The binder covered a surface of a bacteriocin immunity protein from Enterococcus formed by helices, a short loop and the C-terminal tail, where charged side chains lay among nonpolar and aromatic ones. All structures and binding effects described here were computed, and none was measured at the bench.

Target sequence: MEDKKEKLFDLIANAYNSKSYNNVEVKEGFLQDAKKIREDKPYPEIIISVYKHLSKLKAEERININEIKYLMEFIKEDYTKLSAKELRKYDIGHGAMSMPYIF

Starting binder, 74 residues: QAIEILKKIRSELKEMAKYVQRRQKEIRAKGDDSEEAEEEIRELNKMAFQIKDLLDEVEVALEYAEYKERKASQ

Here is the predicted structure of the unmutated complex.
């Protein structure tokens, strides 16, 4: 878990600092995600929040920007393993509002 | 024409996404903690990511195809 949080922090920082897109809302979201890691928030809460922010990007940005692709690929495996309880606990304020919108 | 085919695929993927999202909301609303519900949520999450990846690819392909059509008409 701690090793995953360190790698995730690095990936979030790269996505935040990327010059290949300019989306203030999403970059501020990534900054808050990095803050959650420093505050030692539960890993499920963090990856649900990261996914929410990735979902607000354009399709081109998720497909073509390496920093975004690497971040999304990293969290995808762990996101698909989340339990129904974890999704209910953390998704109400983050993921549920975003999921219908992303498609 | 490629644009028309891609738009049809996009529409079908969006309908699949609506089904997945509705089913996830139904399971969450029931508060069902059974192993069967957990397995269904995991499968729905996998399906959602697969549909999202395909939609992203289709959107990029549509942008390119529409760009080419505009250029060919100039």
């Amino acid at each position: 878990m701690e090793d995953k949080k360190e790698k995730l922090f690095d990936l979030i920082a790269n996505a935040y600092n990327s010059k290949s897109y300019n989306n203030v809302e999403v970059k501020e979201g990534f900054l808050q995600d990095a803050k959650k890691i420093r505050e030692d928030k539960p890993y499920p809460e963090i990856i649900i929040s990261v996914y929410k922010h990735l979902s607000k990007l354009k399709a081109e940005e998720r497909i073509n920007i390496n920093e975004i692709k690497y971040l999304m690929e990293f969290i995808k495996e762990d996101y698909t393993k989340l339990s129904a309880k974890e999704l209910r606990k953390y998704d109400i304020g983050h993921g549920a509002m975003s999921m219908p919108y992303i498609f | 024409q490629a644009i028309e085919i891609l738009k049809k695929i996009r529409s079908e993927l969006k309908e699949m996404a609506k089904y997945v999202q509705r089913r996830q909301k139904e399971i969450r609303a029931k508060g069902d903690d059974s192993e069967e519900a957990e397995e269904e949520i995991r499968e729905l999450n996998k399906m959602a990511f697969q549909i999202k990846d395909l939609l992203d690819e289709v959107e990029v392909a549509l942008e390119y195809a529409e760009y080419k059509e505009r250029k060919a008409s100039q």

The binder's first helix carried the positions discussed from 14 to 28, a loop carried 31 to 33, and the second helix carried 38 to 63. Each mutant was made from the best design so far and compared with it. All mutations were in the binder.

Predicted affinity fell with Q21G, E38W, F49L and V60I, and the complex could not be modelled with confidence. Q21 had touched target F103, E38 had hydrogen-bonded to the backbone of target A84, and V60 had rested on target E60 and I63. F49 had lain among target Y51, K76, Y79 and T80, a site that leucine might fill less well.

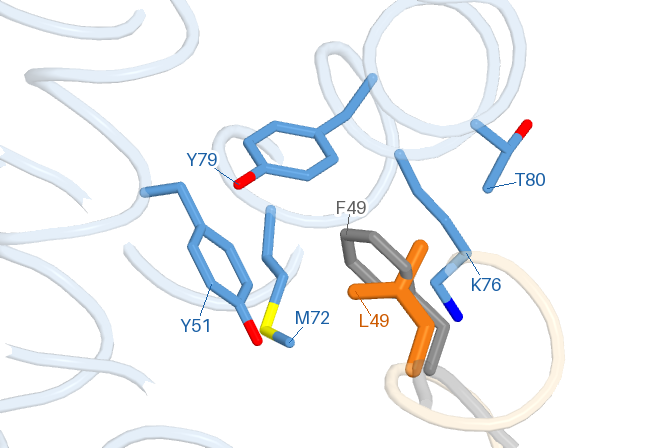
F49L overlaid on the earlier pose near target Y51, K76, Y79 and T80, with the old side chain gray, the new one orange and target residues blue. The close-ups each come from a single predicted structure, whose polar contacts are dashed; a bond that most other predictions lack is treated as absent in the text.

K25M, R42Y, F49Y and D53Y together were predicted to be harmful, leaving the binder's placement uncertain. K25 and R42 had contributed little contact. The other mutations added a hydroxyl to the packed F49 ring and removed the acid that paired with target K76, and either might have mattered.

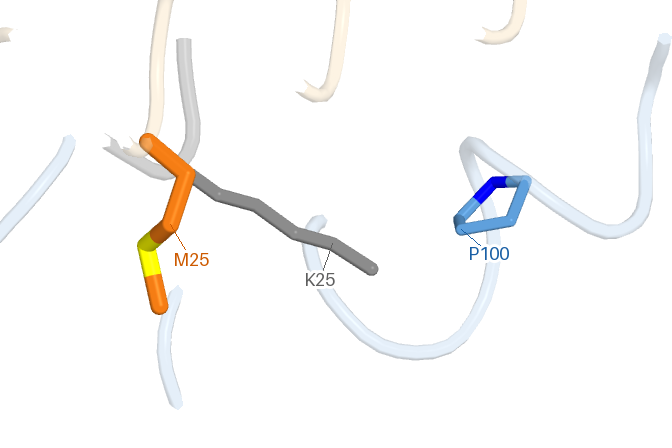
K25M overlaid on the earlier pose, with target P100.

Combining Q21R, K46R, D53N and L55E also lowered predicted affinity. No reliable pose emerged. Q21 and K46 had touched target F103 and T80 respectively, while L55 had no steady partner. Asparagine at 53 lacked the charge for the salt bridge to target K76, though its effect was not isolated.

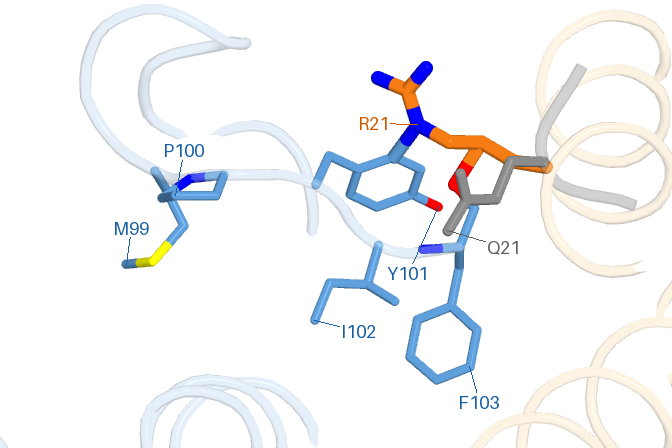
Q21R beside target residues M99 to F103.

L55F alone was predicted to be harmless. The new ring reached target F103, which leucine had not steadily done, but the added contact brought no clear benefit and the starting design was kept.

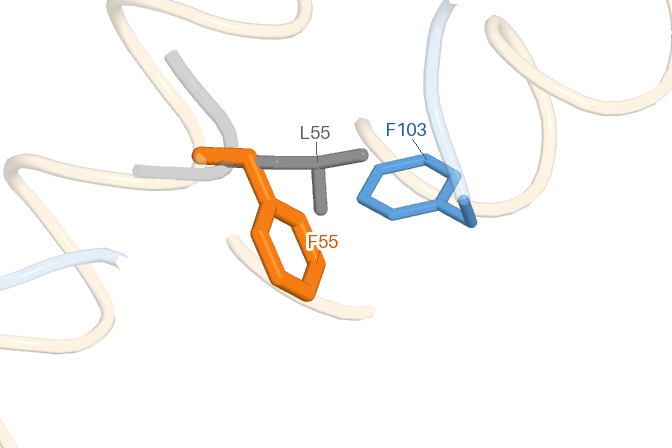
L55F with target F103.

With K25F, D32V and K52R, predicted affinity dropped, and no convincing complex formed in the model. K25 and D32 had been peripheral. K52 had lain against target I102 and F103, close to the like charge of target R62, and arginine kept that charge while adding bulk.

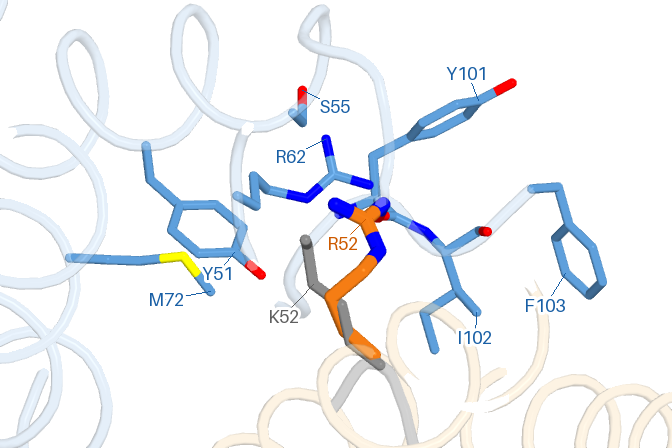
K52R with target Y51, R62, I102 and F103 among the residues drawn.

R28L raised predicted affinity sharply. Arginine had formed a salt bridge with target D91 while lying against target R88. Leucine gave up the bridge, packed against target A84, L87 and R88, and hydrogen-bonded to R88 through its backbone. A compact nonpolar side chain probably suited this patch better than a positive charge beside another arginine. This became the best design so far.

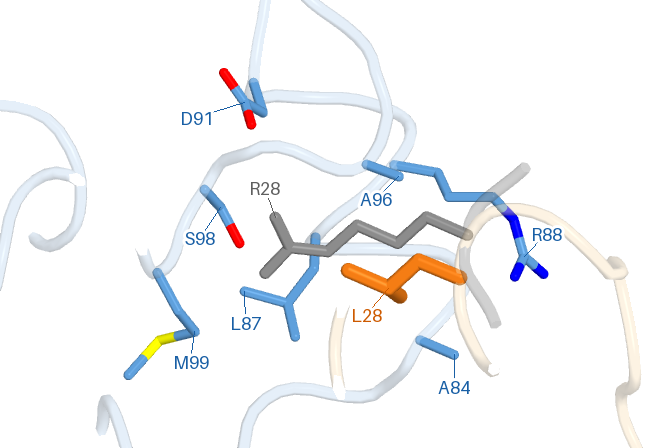
R28L with target A84, L87, R88 and D91.

Predicted affinity rose again with A17L, Q24I and N45Q, and all three were carried forward. The binder shifted on the target. Position 45 moved from target T80 and M99 to Y79 and M97, while L17 and I24 only grazed the tail. Binder Q21 now also lay on target M97, and binder K52 left target R62 and hydrogen-bonded to the backbone of target A96. The gain may have come from this rearrangement as a whole.

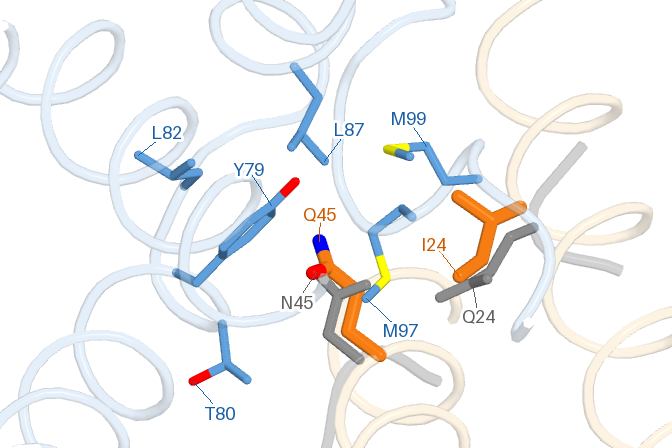
N45Q and Q24I with target Y79, T80, M97 and M99.

K52E left predicted affinity about level and was not kept. Glutamate exchanged the hydrogen bond to the backbone of target A96 for one to target Y51. Either charge evidently could find a polar partner here.

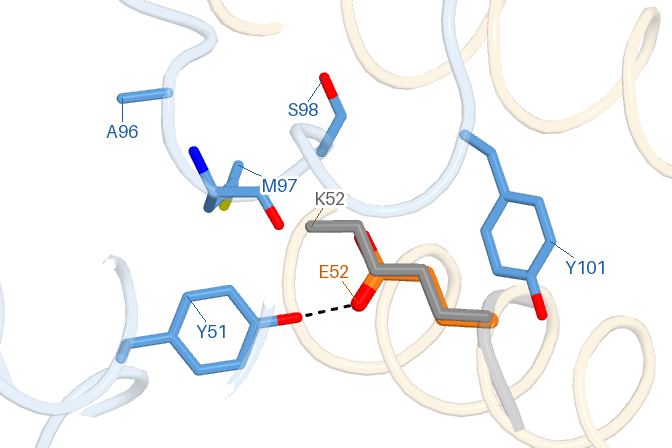
K52E with target Y51, A96, M97, S98 and Y101.

Q21L, F49E and L55E were predicted to be very harmful, and the pose became unreliable. Leucine could not reproduce Q21's side-chain hydrogen bonding to the backbone of target M97 and M99. The glutamates put charges where F49 had packed among target Y51, Y79 and M97 and where L55 had met target Y101. Any of these could have been costly.

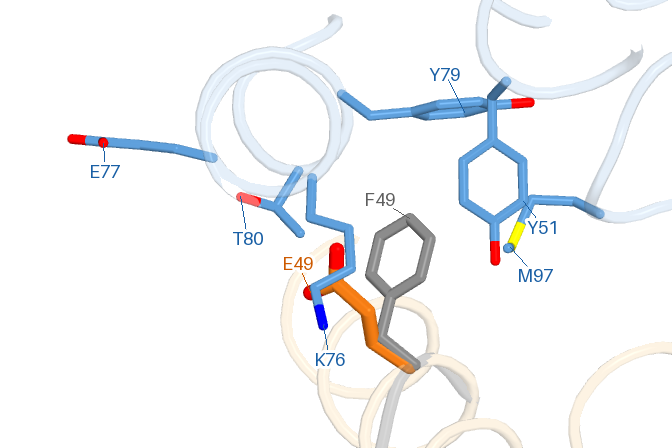
F49E overlaid on the earlier pose near target Y51, K76, Y79, T80 and M97.

K14L, L28I and E38D made little difference to predicted affinity and were set aside. L14 gained packing on target Y101 and F103. I28 held target L87 and R88, trading A84 for H94, and D38 preserved the hydrogen bond to the backbone of target A84. The similar chemistry at 28 and 38 seemed sufficient.

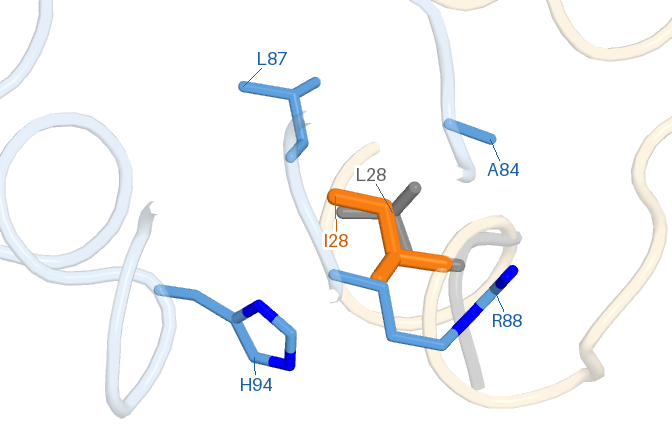
L28I with target A84, L87, R88 and H94.

A steep fall in predicted affinity followed Q21M, L28P and G31A. M21 touched target S98 but lost the hydrogen bonds to the tail, P28 no longer reached target L87, and A31 had no steady partner. Binder D33 also lost its salt bridge to target R88. Proline may have disturbed the helix and adjoining loop, although it was not tested alone.

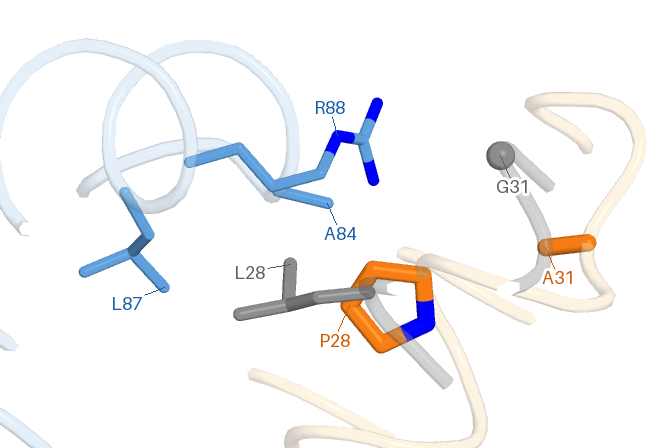
L28P and G31A with target A84, L87 and R88.

E38Y, K52R and V60I cut predicted affinity severely. With no trustworthy pose, only the old contacts offered clues. E38 and K52 had hydrogen-bonded to the backbone of target A84 and A96 respectively, and V60 had fitted against target A59, E60 and I63. Each replacement was larger, so crowding was possible.

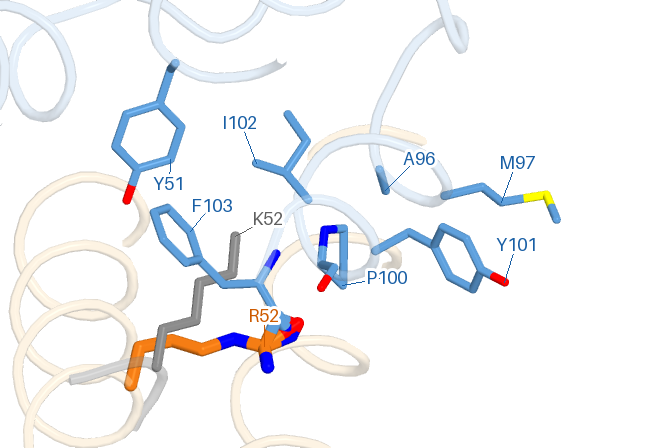
K52R with target Y51, A96, M97 and P100 to F103.

The mutant with G31Q, I41Y, D53K and E63H was predicted to bind far more weakly, and its placement was unresolved. It removed a loop glycine, enlarged the side chain resting on target A84, and turned the partner of target K76 into a like charge. Any relief from removing binder E63's acid near target E60 did not compensate.

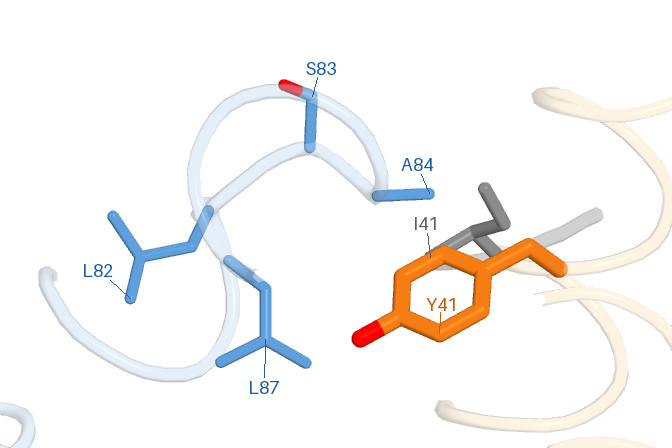
I41Y with target L82, S83, A84 and L87.

For L17V, Q45W, K46Q and L55I, the predicted loss of affinity was large. W45 added target T80 and A96 to its contacts, Q46 settled on T80, and V17 merely brushed target F103. However, I55 lost target Y101, binder Q21 stopped packing on target M97, and binder K52 lost its bond to target A96. Tryptophan may have gained its contacts by displacing the tail.

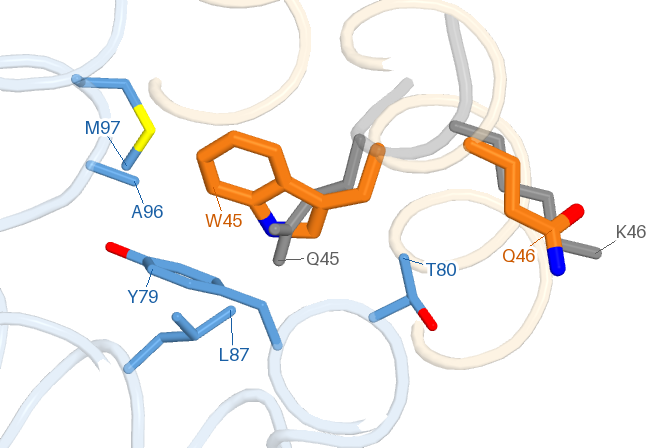
Q45W and K46Q with target Y79, T80, L87, A96 and M97.

R42P, F49H and D56E were predicted to do serious harm, and no dependable pose remained. R42 had hardly touched the target, but proline could have disrupted the second helix. Histidine made the ring at 49 smaller and more polar, while glutamate lengthened an acid that had paired with target R62 and hydrogen-bonded to target Y101.

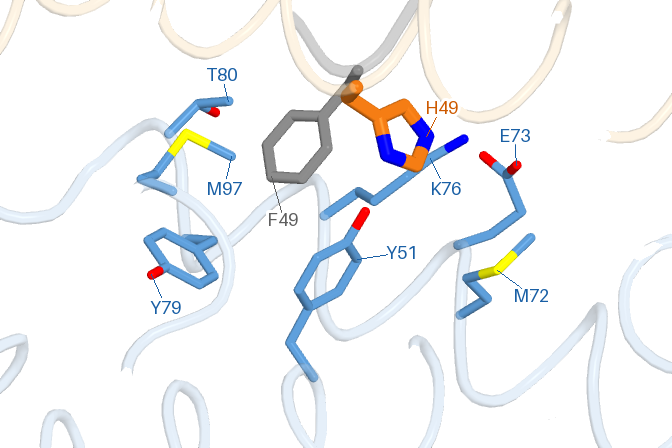
F49H overlaid on the earlier pose near target Y51, K76, Y79, T80 and M97.

Predicted affinity held roughly steady with Q21E, K46I, L55F and E57R, which were not adopted. E21 lay on target A96 and M97 without the former hydrogen bonds, I46 packed on target T80, F55 moved to target I102, and R57 stayed on target I63. Binder D53 lost both its bridge to target K76 and its proximity to the like charge of target E73. Neither that bridge nor Q21's hydrogen bonds appeared indispensable.

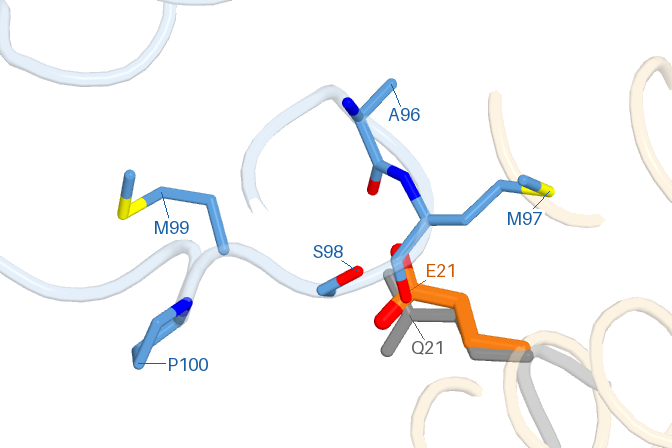
Q21E with target residues A96 to P100.

K14F, Q45W, E59Y and V60R brought a large drop in predicted affinity. F14 gained target Y101, W45 spread onto target L87 and A96, and Y59 left the tail for target E60 and I63. R60 lost the helical contacts valine had made, and binder L28 came away from target A84 and L87. The bulkier side chains may have displaced useful packing.

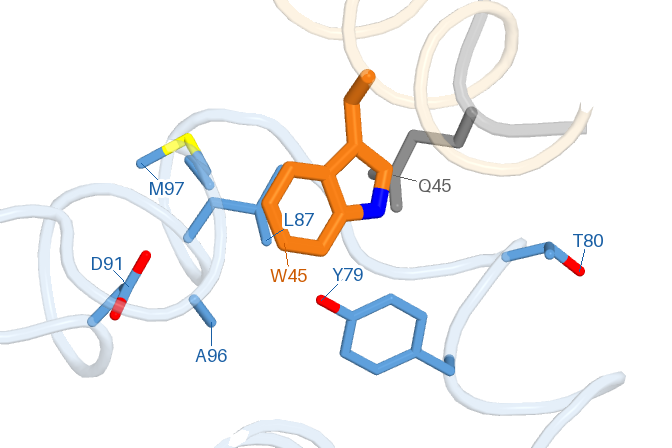
Q45W with target Y79, T80, L87, D91, A96 and M97.

K14R, K18R, Q45L and E59Q were predicted to be helpful and were kept. R14 packed on target F103, and R18 grazed target M99. L45 lay on target Y79 and T80, where a modest nonpolar side chain plausibly fitted well, while Q59 retained target A59 and F103 without a charge. Binder K25 moved onto target M97, and binder Q21 gained a hydrogen bond to the backbone of target S98. No single mutation could be credited.

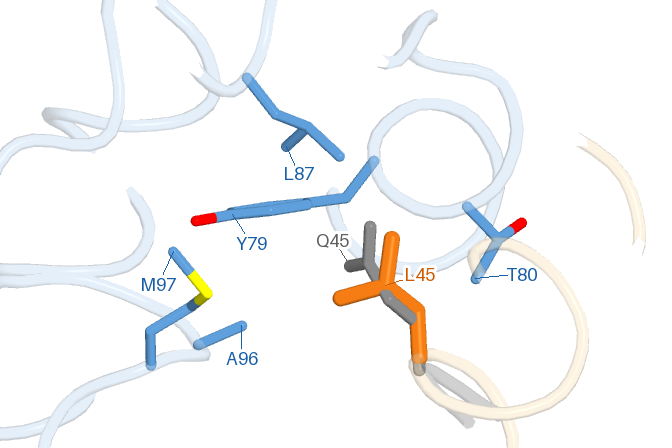
Q45L with target Y79, T80, L87, A96 and M97.

That mutant was the best overall, with a confidently modelled interface and much higher predicted affinity than the start. It carried K14R, A17L, K18R, Q24I, R28L, N45L and E59Q.

Final binder: QAIEILKKIRSELREMLRYVQRRIKEILAKGDDSEEAEEEIRELLKMAFQIKDLLDEVQVALEYAEYKERKASQ

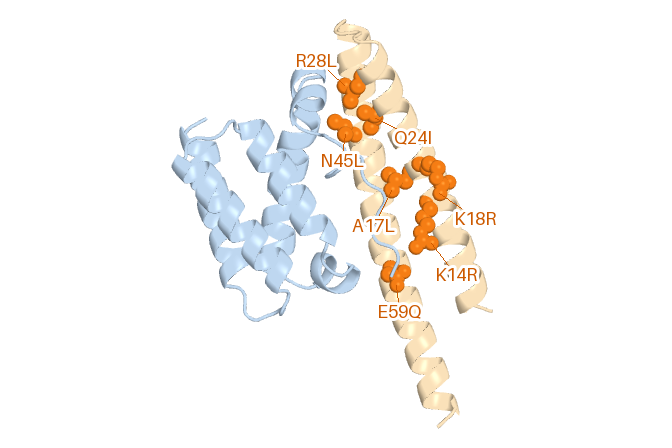
The final complex, with the target pale blue, the binder pale orange and the side chains that differ from the start as orange spheres.

The predictions most clearly favored a compact aliphatic side chain at binder position 28, against target A84, L87 and R88, since leucine there was the only gain from a single mutation. Along the second helix, the favored design had an acid at 38 for the backbone of target A84, leucine at 45 on target Y79 and T80, and phenylalanine at 49 among target Y51, K76 and Y79. It also kept D56 opposite target R62 and a small V60 against target A59 and I63. On the first helix, Q21, I24 and K25 gathered around target M97, with Q21 supplying hydrogen bonds to the tail's backbone. Position 52 accepted lysine or glutamate, and 55 accepted leucine or phenylalanine.

The predictions disfavored mutants that replaced F49, D53 or V60, put aromatics at 38, tryptophan at 45 or arginine at 52, or introduced proline into a helix. Those mutations always came with others, so each remained a suspect rather than an established cause. Overall, the predictions favored moderately sized side chains that left neighboring contacts in place, and extra contacts from a large ring did not by themselves improve a design.